The target is a STAS domain-containing protein from an Anaerolineales bacterium.

Target sequence: MPDETNSRVIWHDDGYIEMTFFGLQSAERLAELIAQAKDMAAAQEQHVNLLIDARRGRVGRDARSFSQMLSVGWVKNLRHVIILISADPLNTEGARESGLIISVLTAALRLRPIYESDETAARTLAASQ

Starting nanobody, numbered sequentially along its chain: EVQLVESGGGLVQAGGSLRLSCAASGFTISDYNAYWYRQAPGKEREWVAAITYQGLRGYADSVKGRFTISRDNSKNTVYLQMNSLKPEDTAVYYCNVNKWRNYLTLDSYWGQGTQVTVSS

All structures and binding effects described here are computed, not measured.

What happens with Y53M, in the binder's CDR2?

Result: Predicted binding is greatly reduced. Y53 hydrogen-bonds to the target's R112 and lies against it, whereas the methionine variant finds no reliable placement. Methionine has neither ring nor hydroxyl, and either loss could matter.

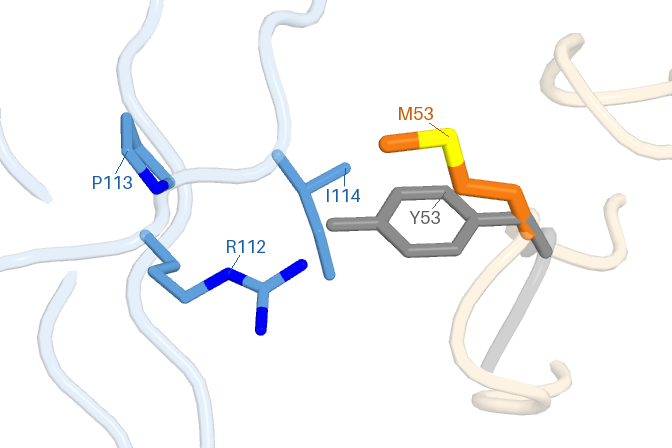
Y53M beside target R112, P113 and I114, with the old side chain gray, the new one orange and target residues blue. Dashes in these pictures mark polar contacts in a single prediction; the discussion ignores those that don't recur across predictions.

How do Y35N in CDR1 and K99H in CDR3 fare together?

Result: The pair ranks higher and becomes the working design. Y35's hydrogen bond and packing with target E116 disappear, and neither new residue makes a lasting contact. Elsewhere, binder N33 and Y53 gain hydrogen bonds to the backbone of target Y115 and P113, respectively, and binder Q54 meets target I114. A smaller residue 35 may let its neighbors settle closer, but neither edit can be credited alone.

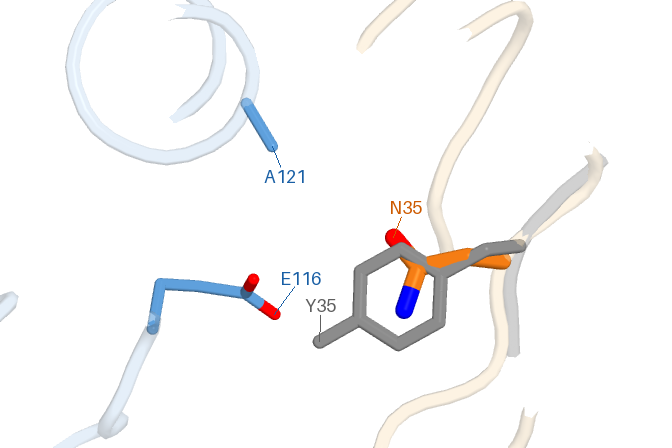
Y35N with target E116 and A121.

What about Y53I with G58Q, both in CDR2?

Result: The variant is far less likely to bind, by the model. Y53 had bonded to the backbone of target R112 and P113, while G58 only grazed target T124, L125 and S128. No dependable complex emerges. Losing the tyrosine could suffice, so this says little about glutamine.

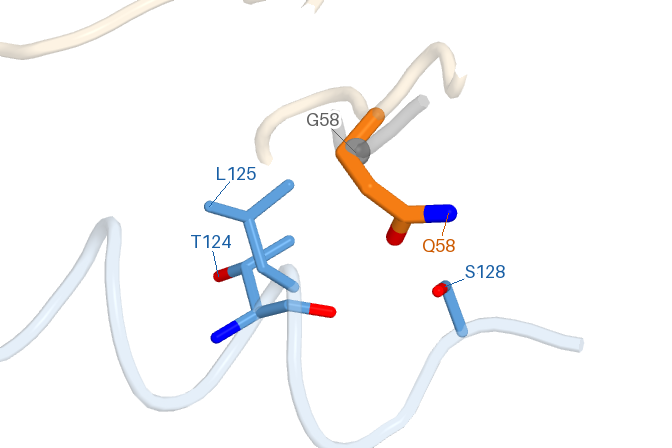
G58Q with target T124, L125 and S128.

What does L56T do in CDR2?

Result: It ranks much lower. L56 rests against target H80, L125 and S128, and with threonine the model cannot settle on an arrangement. The shorter, more polar side chain probably gives up packing that this design depends on.

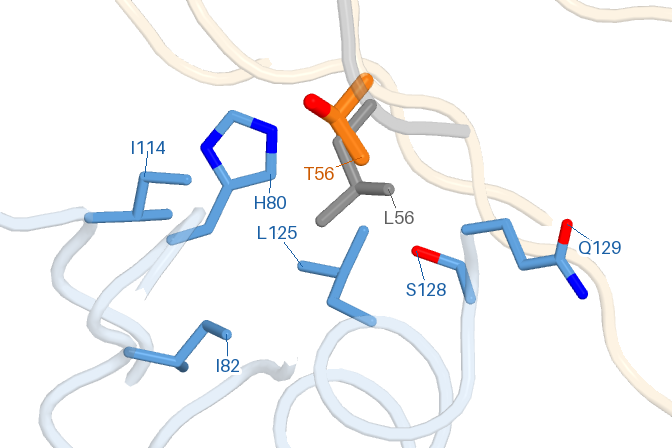
L56T near target H80, I114, L125 and S128.

And G58V on its own?

Result: Predicted binding is improved, and V58 joins the working design. Where glycine hardly reached the target, valine sits against its helical T124 and L125, plausibly covering exposed nonpolar surface. Binder framework residues Y37 and W47 also gain contact with target D118. These gains apparently outweigh some lost CDR2 contacts, including Y53's bond to target P113.

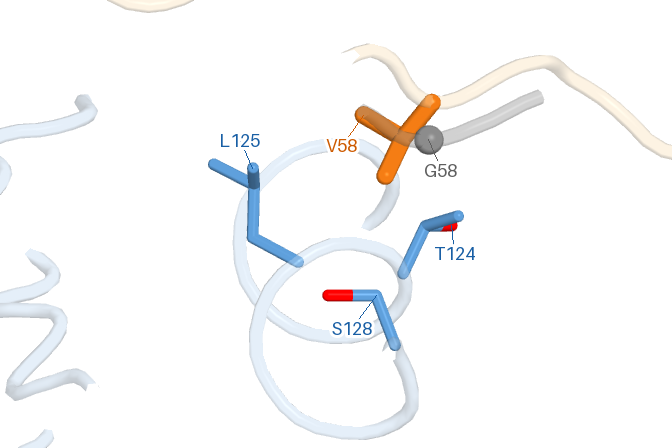
G58V with target T124, L125 and S128.

How does CDR2 respond to Y53F plus L56F?

Result: The pair ranks lower. F53 still leans on target R112 but, lacking a hydroxyl, loses the bond to its backbone. F56 keeps leucine's contact with target H80 but not with L125. Either loss could explain the decline.

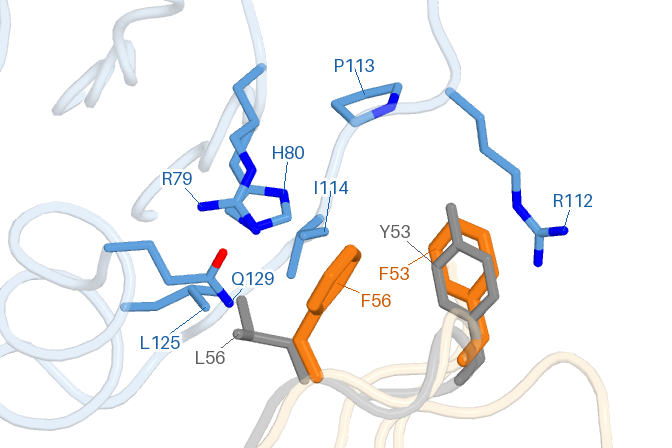
Y53F and L56F near target H80, R112, I114 and L125.

What if the binder takes a negative charge, with Y53D?

Result: By the model, it is less likely to bind. D53 forms a salt bridge with target R112, replacing tyrosine's packing and backbone bond, while binder D31 loses its own bridge to that arginine. Despite some new contacts elsewhere, the edit seems mainly to move a salt bridge at the price of a ring.

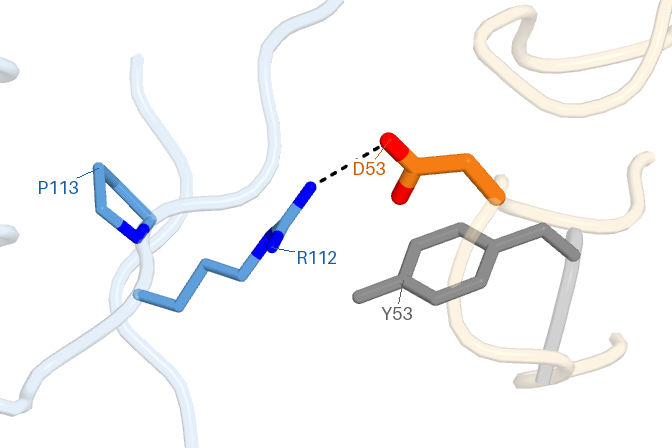
Y53D with target R112 and P113.

What does L56T do in the present working design?

Result: This time it ranks higher and is kept. Leucine's packing on target H80 and L125 gives way to a hydrogen bond from threonine to H80, and binder Q54 regains its packing on that histidine. The only sequence difference from the earlier trial is V58. Valine likely now covers L125, freeing position 56 for a polar role.

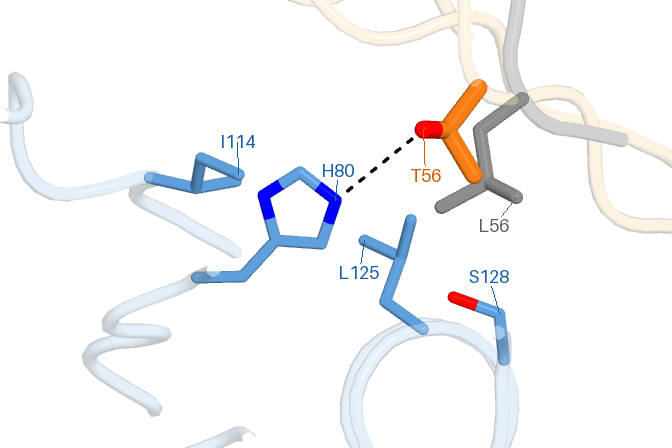
L56T with target H80, I114, L125 and S128.

What comes of Y103I in CDR3?

Result: Predicted binding is essentially unchanged, so the working design stays. Binder Y103 made a backbone hydrogen bond to target S103, whereas isoleucine merely brushes target G99 and S103. Neither the ring nor that bond appears to contribute much.

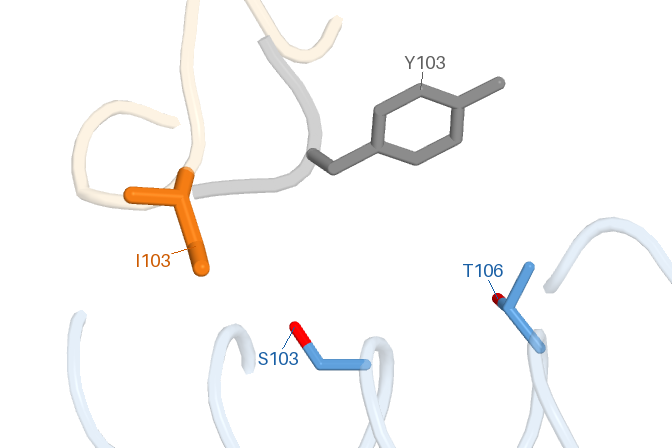
Y103I with target S103 and T106.

How does N35H fare in CDR1?

Result: The ranking falls sharply. In the working design N35 now hydrogen-bonds to target E116, and histidine does too. However, binder N33 loses its packing on target I114, and binder Q54 loses its hold on target H80. The bulkier ring may keep one bond while displacing its neighbors.

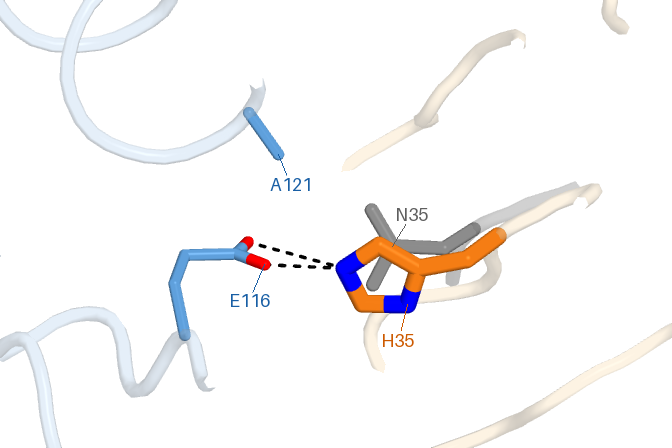
N35H with target E116 and A121.

What is the effect of Y59Q in CDR2?

Result: It ranks about the same and is not carried forward. Both side chains only skim target T124, suggesting a peripheral position. Added packing between binder Y103 and target S103 brings no evident benefit.

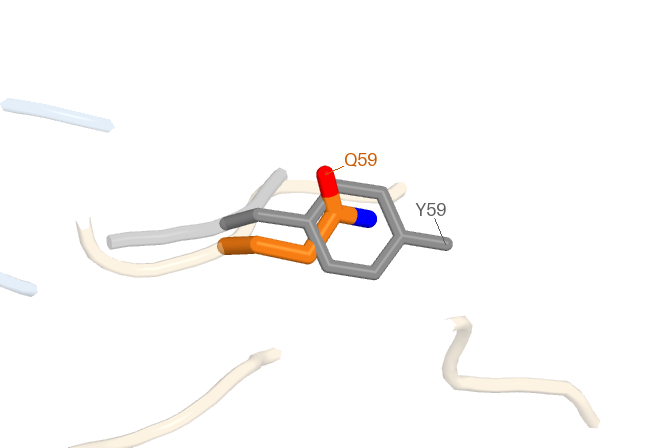
Y59Q, with no target residue close enough to be drawn.

What about N35I together with T56Q?

Result: Predicted binding drops steeply. N35 and T56 had hydrogen-bonded to target E116 and H80, respectively, and the variant has no trustworthy placement. Isoleucine's side chain cannot bond to glutamate, and glutamine may be too long for threonine's spot, but their effects cannot be separated.

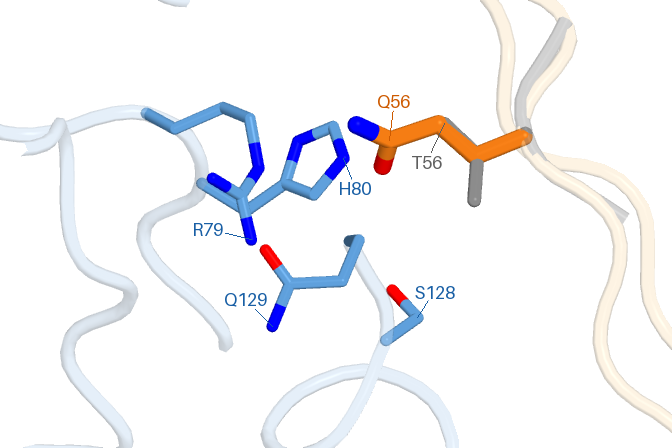
T56Q near target R79, H80 and S128, with the variant laid onto the earlier design's pose.

What follows from N33A in CDR1 and Y103S in CDR3?

Result: The model finds this variant more likely to bind, and it becomes the working design. A33 keeps asparagine's packing on target I114, while the new serine loses the backbone bond to target S103 and has no stable partner. Binder W100 and L106 gain packing on target I85, and binder T52 on target H80, though binder W47 leaves target D118. Smaller side chains may allow a closer fit, but which edit helps is unresolved.

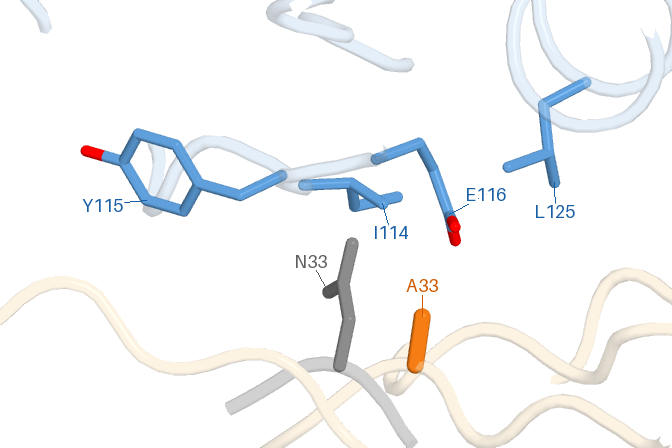
N33A with target I114, Y115, E116 and L125.

What if position 53 takes a positive charge, with Y53K?

Result: It ranks far lower. Tyrosine's backbone bond to target R112 and its packing on R112 and I114 vanish, and lysine finds no consistent partner. The binder shifts, breaking its Q54 bond to target R79 and its W100 contact with target I85. Repulsion from R112 may compound the loss of tyrosine.

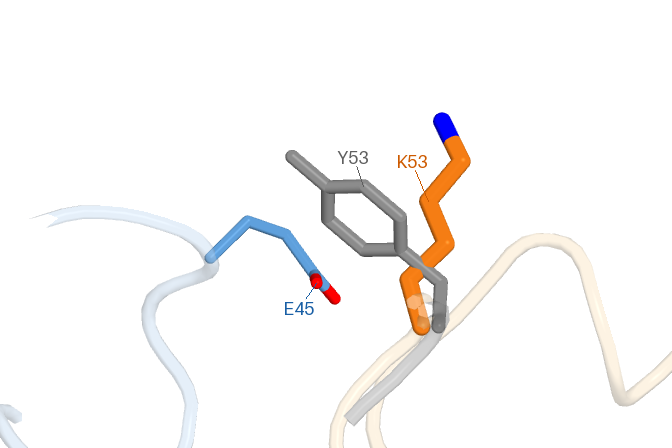
Y53K near target E45, with the old binder laid onto the new pose.

How does the binder take N35M?

Result: Predicted binding is much reduced. Methionine loses the bond to target E116 and the binder moves, pulling its Y53 off target I114 and its W100 off target I85. A long, nonpolar side chain seems poorly suited to facing this glutamate.

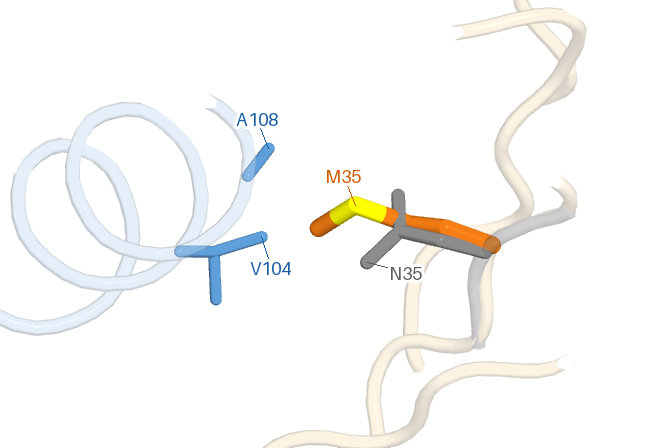
N35M near target V104 and A108, with the old binder laid onto the new pose.

And N35S combined with V58P?

Result: The pair ranks lower. Serine scarcely reaches target E116, to which asparagine was bonded, while proline preserves valine's packing on target T124 and L125. The lost bond is a plausible cause, although proline could also strain the binder's backbone.

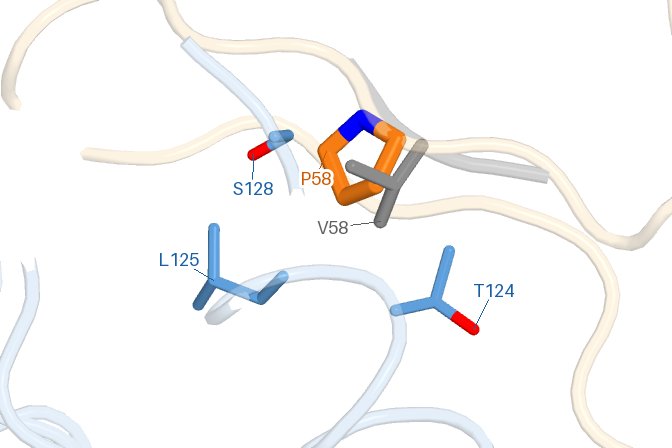
V58P with target T124, L125 and S128.

The best design overall carries N33A, Y35N, L56T, G58V, K99H and Y103S. It ranks far above the start, and its interface is predicted with confidence.

Final sequence: EVQLVESGGGLVQAGGSLRLSCAASGFTISDYAANWYRQAPGKEREWVAAITYQGTRVYADSVKGRFTISRDNSKNTVYLQMNSLKPEDTAVYYCNVNHWRNSLTLDSYWGQGTQVTVSS

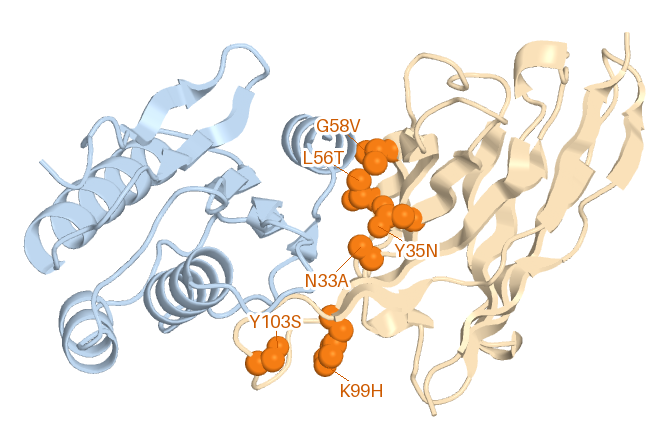
The whole final complex, with the target pale blue, the binder pale orange and side chains that differ from the start as orange spheres.

What does this target want from a binder? The predictions favor tyrosine at 53, lying against target R112 and I114 and bonding to R112's backbone, with binder D31 supplying the salt bridge. At 35 they favor asparagine, compact and polar, facing target E116. Valine at 58 covers target T124 and L125, and with it in place, threonine at 56 joins binder Q54 in bonding to target R79 and H80.

Further modelled support comes from positions never edited. Binder W47 lies on the target helix at T120, A121 and T124, binder N98 bonds to target Y115 and E116, and binder W100 and L106 offer large nonpolar side chains to target I85 and Y115. Alanine suffices at binder position 33, while 59 and 103 appear tolerant.

The predictions argue against replacing Y53, against bulky or nonpolar residues at 35, and against shortening L56 while position 58 is still glycine.